Tuning a minibinder against a lipoyl-binding domain protein

The target is a lipoyl-binding domain-containing protein from Polycladospora coralii.

Target sequence, possibly a single domain of the protein: MIVRINRIKNSNSRGTIVEVASDYGTIEATWMGEVPDLQKLYDVEFDIPIKLRWGNEIKKSNHNSYSIYSFSESTCLIGKIVSSDRVDNCTLFKIGNSNVLLETIGEVYEAGSMIEVTTPEVLLYNTHV

Starting minibinder: MPSRRDELREIVVEDAKEFFVASKRFPRSEAYDVLAEILLDLGLSSLSELADYLRRNYPNPIMYYTDSRGRTYEVRKIDNPELPNEIRIIRR

This is the structural model for those sequences.
Amino acid sequence: MIVRINRIKNSNSRGTIVEVASDYGTIEATWMGEVPDLQKLYDVEFDIPIKLRWGNEIKKSNHNSYSIYSFSESTCLIGKIVSSDRVDNCTLFKIGNSNVLLETIGEVYEAGSMIEVTTPEVLLYNTHV
Amino acid sequence: MPSRRDELREIVVEDAKEFFVASKRFPRSEAYDVLAEILLDLGLSSLSELADYLRRNYPNPIMYYTDSRGRTYEVRKIDNPELPNEIRIIRR
């Protein structure tokens, strides 16, 4: 996903807190690795560092479009289930053309369902593309 | 002369245009390095060959791989009709 660095905030134990803007919205996230440059465009990968419960952090969405936004101390990601697996308890989730592998607990929703994922933290990795 | 590992990494990156590499707890750029190391250790030359190896040897159990730094990975071929070319690699 292409993002622009709008703000660089304080660091935490994992990395640098940034505000980034994308075609799908603006979020606060933890930037992994080298501190990025303000107002620069990057191609990034997302990681969600917690286990997500179906019916709790993950809910069915009534929205038909991809969206990301931060509120209070959380970030919400609206996207589509691509595939799930019961052996690794992971679900492949997409926001536009960007795929994110989710680690989940509980009963999986159907592939193709739109879902809303709520998380206290999103990690960003520069793809260097 | 580039090393065989470096050549295999370039092959992995090119193959990842058709095979979807899904990583967890570490970025895909590092996953390409680990997959190249796996190909080298197994004497394989592509993600297609790795997918065939995983289907034959690990149809439902996870393949566990430990790298030279002692980090452990769970590696799987995902057989989903909606996404037939997915390889998952999860750092533990």

Every structure and effect described here is a computed prediction, with no experiment to confirm it.

Round 1 makes the binder substitutions A22M/R88L. Against the starting design, this variant loses heavily on predicted affinity. On the binder's first strand, M22 settles against target L92 and L101, which alanine only grazes. On the fourth strand, leucine keeps R88's packing but gives up its salt bridge to target D88 and its hydrogen bonds to target S83 and the C90 backbone. Those polar losses are the likelier cause, though the two substitutions are not tested separately.

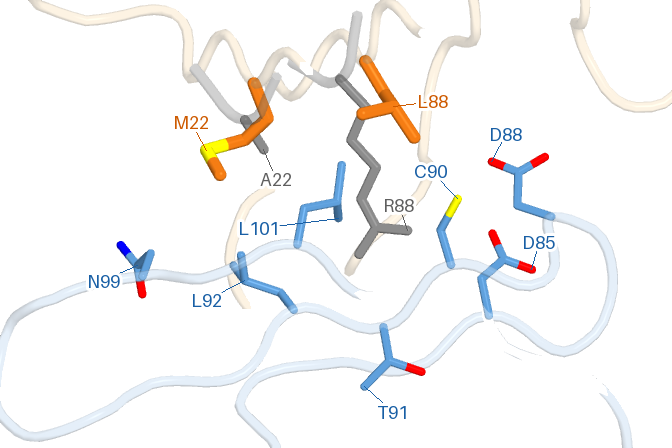
R88L and A22M near target D88, C90, L92 and L101, with old side chains in gray, new ones in orange and target residues in blue. Only one of the repeated predictions is pictured each time, with dashes for its possible hydrogen bonds; a bond that most other predictions lack is treated as absent in the text.

Round 2 tries I62T, and binding is expected to increase over the starting design. On the second strand, threonine largely lets go of target V87, while binder N60 takes up that contact and binder R76 gains packing against target D88. The smaller side chain may let its neighbors sit closer. I62T is carried forward.

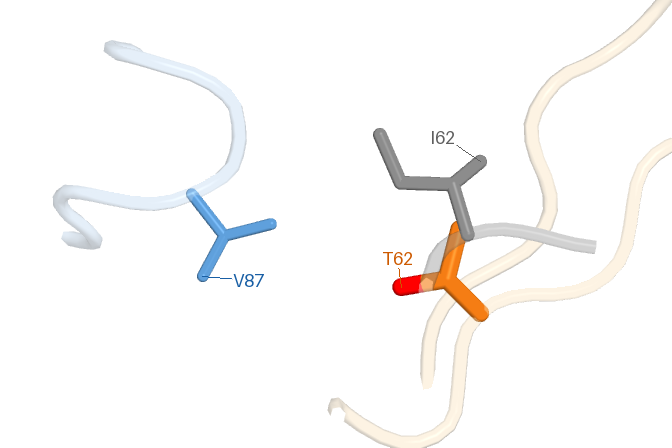
I62T beside target V87.

Round 3 tests R28N, which brings a predicted loss of affinity. In the binder's second helix, asparagine retains the packing and backbone hydrogen bond with target E45, but it is neutral and cannot form the salt bridge. The charge appears to matter, and R28 stays.

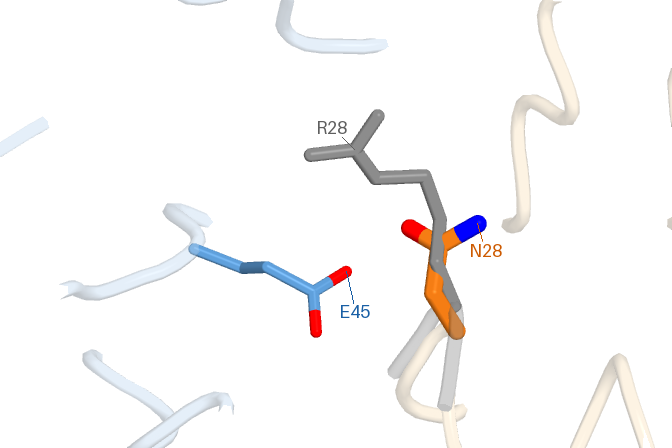
R28N beside target E45.

In round 4, with S23I/R25G, the modelled affinity rises. I23, on the first strand, only brushes target L101, and glycine in the following loop removes R25's salt bridge to target E103. Elsewhere, binder R92 gains a hydrogen bond to the backbone of target D88, while binder R28 loses its backbone hydrogen bond to target E45. These contacts do not readily explain the gain, although glycine's flexibility may ease the loop. Both substitutions are kept.

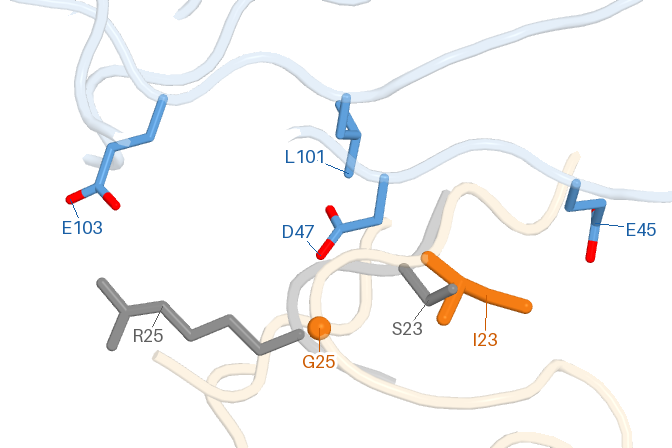
S23I and R25G with target E45, D47, L101 and E103.

In round 5, with P27W/R88I, predicted binding weakens. The tryptophan extends its loop's contact from target Y125 to M32 and G33. Isoleucine at 88 still rests on target L101, but the salt bridge to target D88 and the hydrogen bonds to S83 and C90 disappear. As in round 1, added packing elsewhere seems unable to pay for removing this arginine.

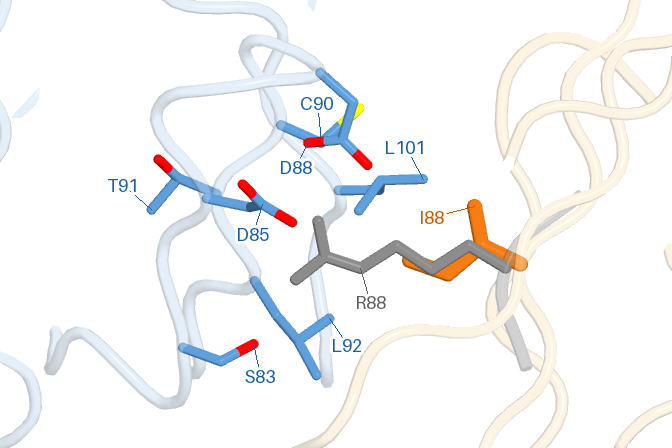
R88I with target S83, D88, C90 and L101.

Round 6 introduces K24A/R76I. Against the best design so far, it loses by a wide margin on computed affinity. Alanine on the first strand drops K24's salt bridge to target D47 and its hydrogen bonds to the target backbone at I48 and L101. Isoleucine on the third strand drops R76's salt bridges to target D85 and D88. Each removes a positive charge facing an acidic surface, so either or both could be responsible.

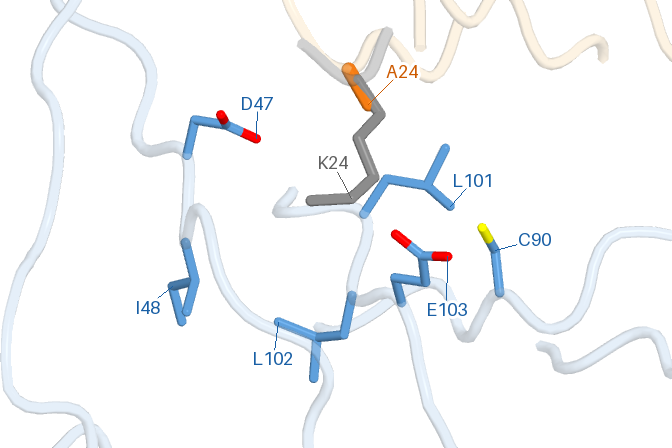
K24A with target D47, I48, L101 and E103.

Round 7 tries F20L/E74D, and binding is expected to stay about level with the best design so far. Leucine on the first strand loosens F20's contact with target L92 and N99, while the shorter aspartate on the third strand withdraws a negative charge from beside target D88. Binder R92 also loses its links to target D88 and E103. Reduced repulsion may offset the losses, or these contacts may all count for little. Neither substitution is kept.

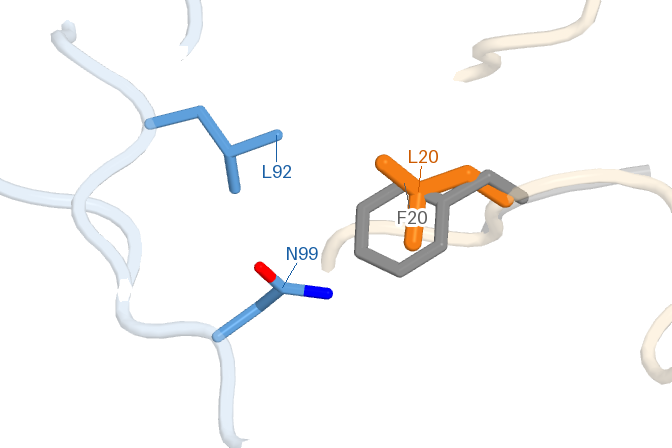
F20L beside target L92 and N99.

Round 8 tests A22L/P27S, which brings a predicted gain in affinity. Where alanine rests only on target L101, leucine also reaches L92 and N99, taking over the patch from binder F20. Serine at 27 lies against target Y125, as proline does. Better hydrophobic coverage by L22 is a plausible explanation, but the serine may contribute too. Both join the best design so far.

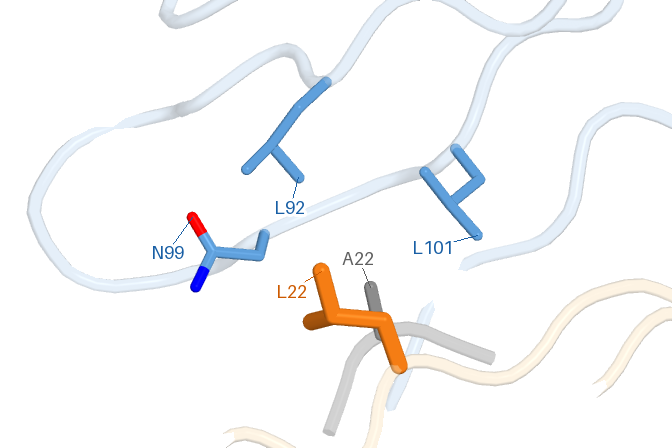
A22L with target L92, N99 and L101.

In round 9, with R76K, the computed affinity falls. Lysine preserves the salt bridges to target D85 and D88 but no longer lies against V87. Charge alone is apparently insufficient here, and arginine's longer reach and broad, flat tip probably supply useful packing.

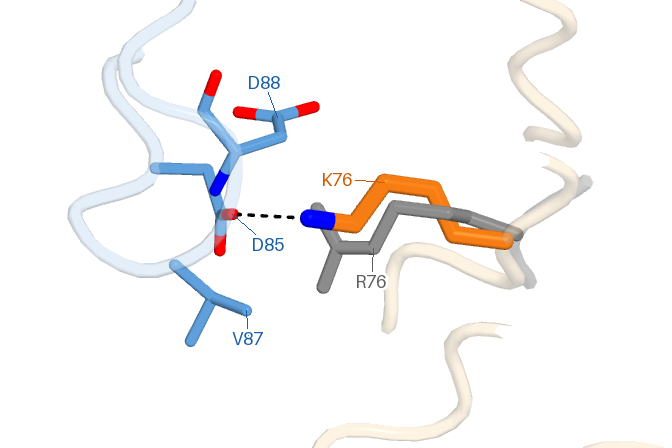
R76K with target D85, V87 and D88.

In round 10, with K24R/E74H, modelled binding weakens. Arginine keeps the lysine's contacts and adds a salt bridge to target E103, while histidine at 74 gives up only a glancing contact with target D88. The contacts do not account for the decline, and the pair is dropped.

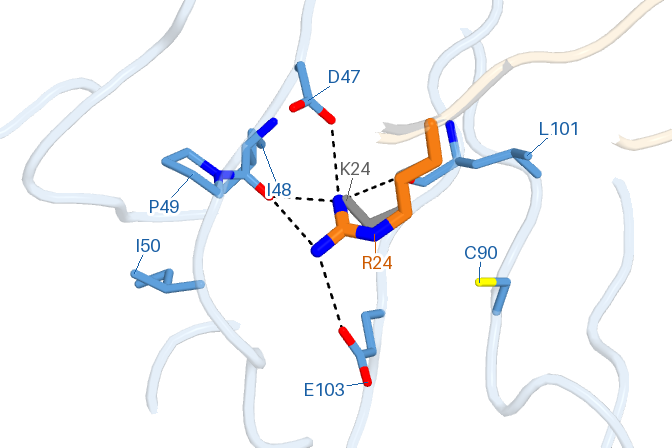
K24R with target D47, I48, L101 and E103.

Round 11 makes the single substitution K24E. Against the best design so far, it loses badly on predicted affinity. The variant cannot be placed reliably on the target, so its contacts are unknown. In the earlier arrangement, glutamate would put a negative charge near target D47 and E103 and could not donate lysine's hydrogen bonds, which probably explains the damage.

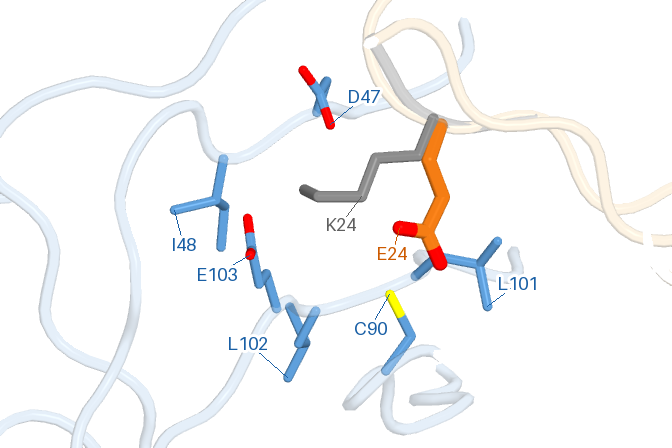
K24E laid onto the earlier design's pose, with target D47, I48, L101 and E103.

Round 12 tries R76N/N80I, and binding is expected to decrease relative to the best design so far. The short, neutral asparagine makes no lasting contact, surrendering R76's hold on target D85, V87 and D88. In a nearby loop, isoleucine at 80 skims target S83, much as asparagine does, and grazes L92. Given round 9, losing the arginine is the more likely cause.

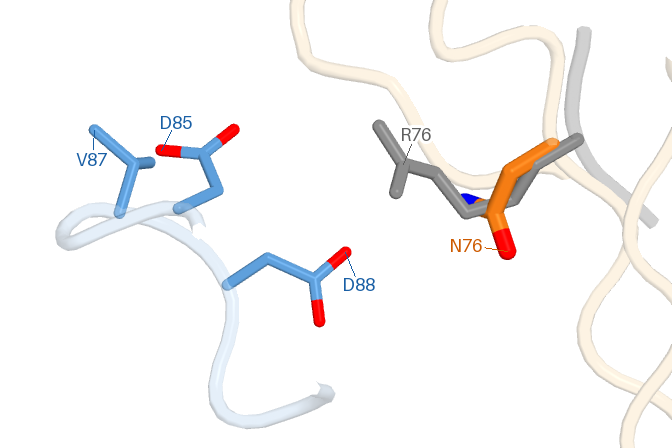
R76N with target D85, V87 and D88.

Round 13 tests R88S, which brings a large predicted loss of affinity. Serine forfeits the salt bridge to target D88 and hardly reaches L101. Other contacts slip too, including the salt bridge from binder R76 to target D85. This round isolates position 88, and suggests that its arginine both grips the target and helps seat the surrounding interface.

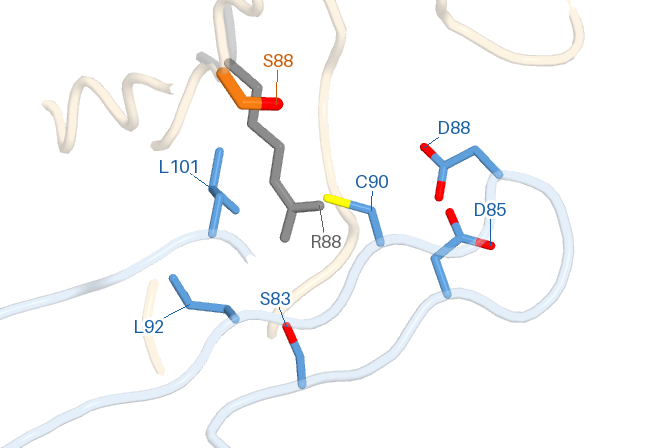
R88S with target D85, D88, C90 and L101.

In round 14, with L22Y/R28K, the modelled affinity falls sharply. Tyrosine meets the same target residues as leucine, namely L92, N99 and L101, and lysine maintains the packing and salt bridge with target E45. The contacts therefore leave the drop unexplained. The ring may be too bulky, or lysine may fit less well, but the two effects cannot be separated.

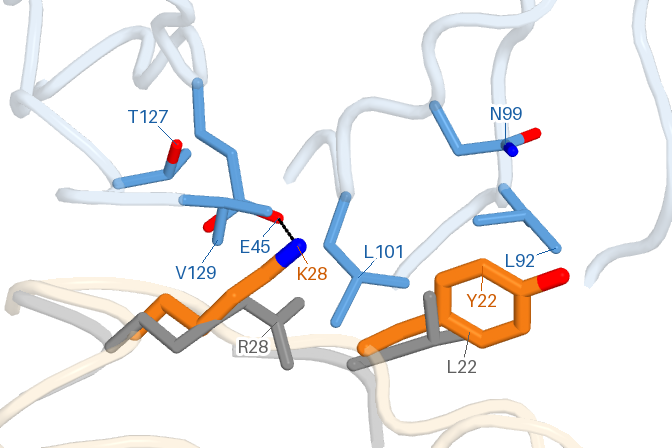
L22Y and R28K with target E45, L92, N99 and L101.

In round 15, with G25H/R76K, predicted binding weakens greatly. Histidine forms hydrogen bonds to target D47 and Y125, which glycine scarcely contacts. However, K76 lacks arginine's contacts with target D85 and V87, and binder L22 comes away from target L101. The loss is larger than with R76K alone, suggesting that replacing the glycine has a cost here despite the new bonds.

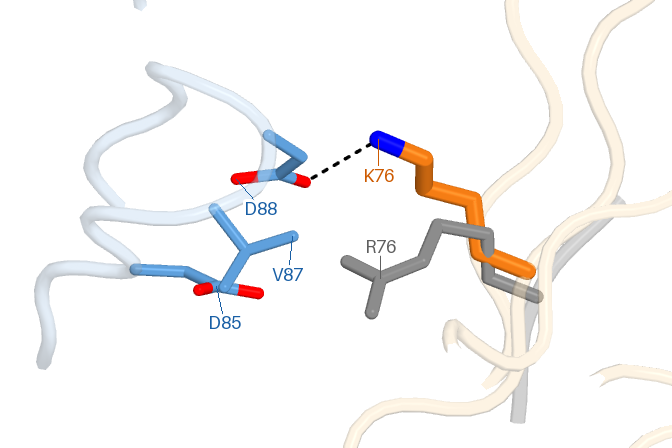
R76K beside target D85, V87 and D88.

Round 16 introduces F26W. Against the best design so far, it loses on computed affinity. Both aromatic side chains make only marginal contact with target Y125 from this loop position, so the interface offers no clear reason.

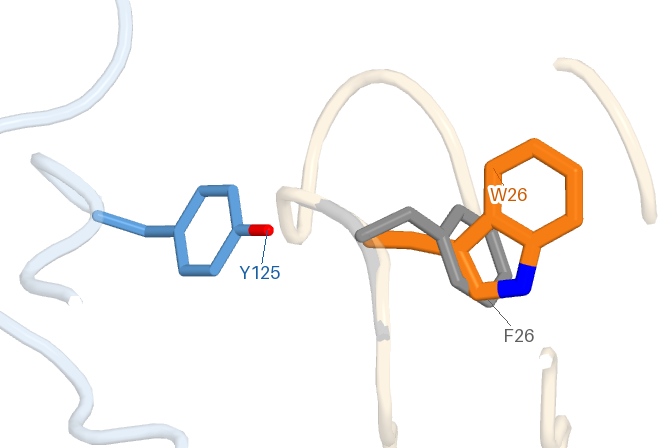
F26W beside target Y125.

The overall best is the design from round 8, carrying A22L/S23I/R25G/P27S/I62T. It is predicted to bind far better than the starting design, and its interface is modelled with confidence.

Final sequence: MPSRRDELREIVVEDAKEFFVLIKGFSRSEAYDVLAEILLDLGLSSLSELADYLRRNYPNPTMYYTDSRGRTYEVRKIDNPELPNEIRIIRR

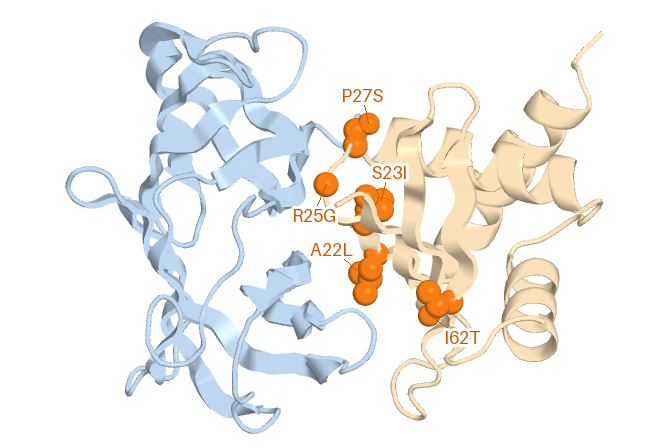
The whole final complex, with the target in pale blue, the binder in pale orange and side chains that differ from the start as orange spheres.

For this target, the predictions favor well-placed positive charges around a small hydrophobic contact. Binder position 24 is best served by lysine, which pairs with target D47 and hydrogen bonds to the target backbone. Arginine is favored at 28 for target E45, at 76 for target D85, V87 and D88, and at 88 for target D88 and L101. Leucine at 22 covers target L92, N99 and L101, though its benefit is seen only together with serine at 27. Threonine at 62 and the pairing of isoleucine at 23 with glycine at 25 are also favored, despite little direct contact.

The predictions argue against a negative charge at 24, neutral replacements at 28, 76 or 88, lysine at 76 and tryptophan at 26. They also caution against chasing extra contacts, since several variants add packing or polar bonds and still come out behind.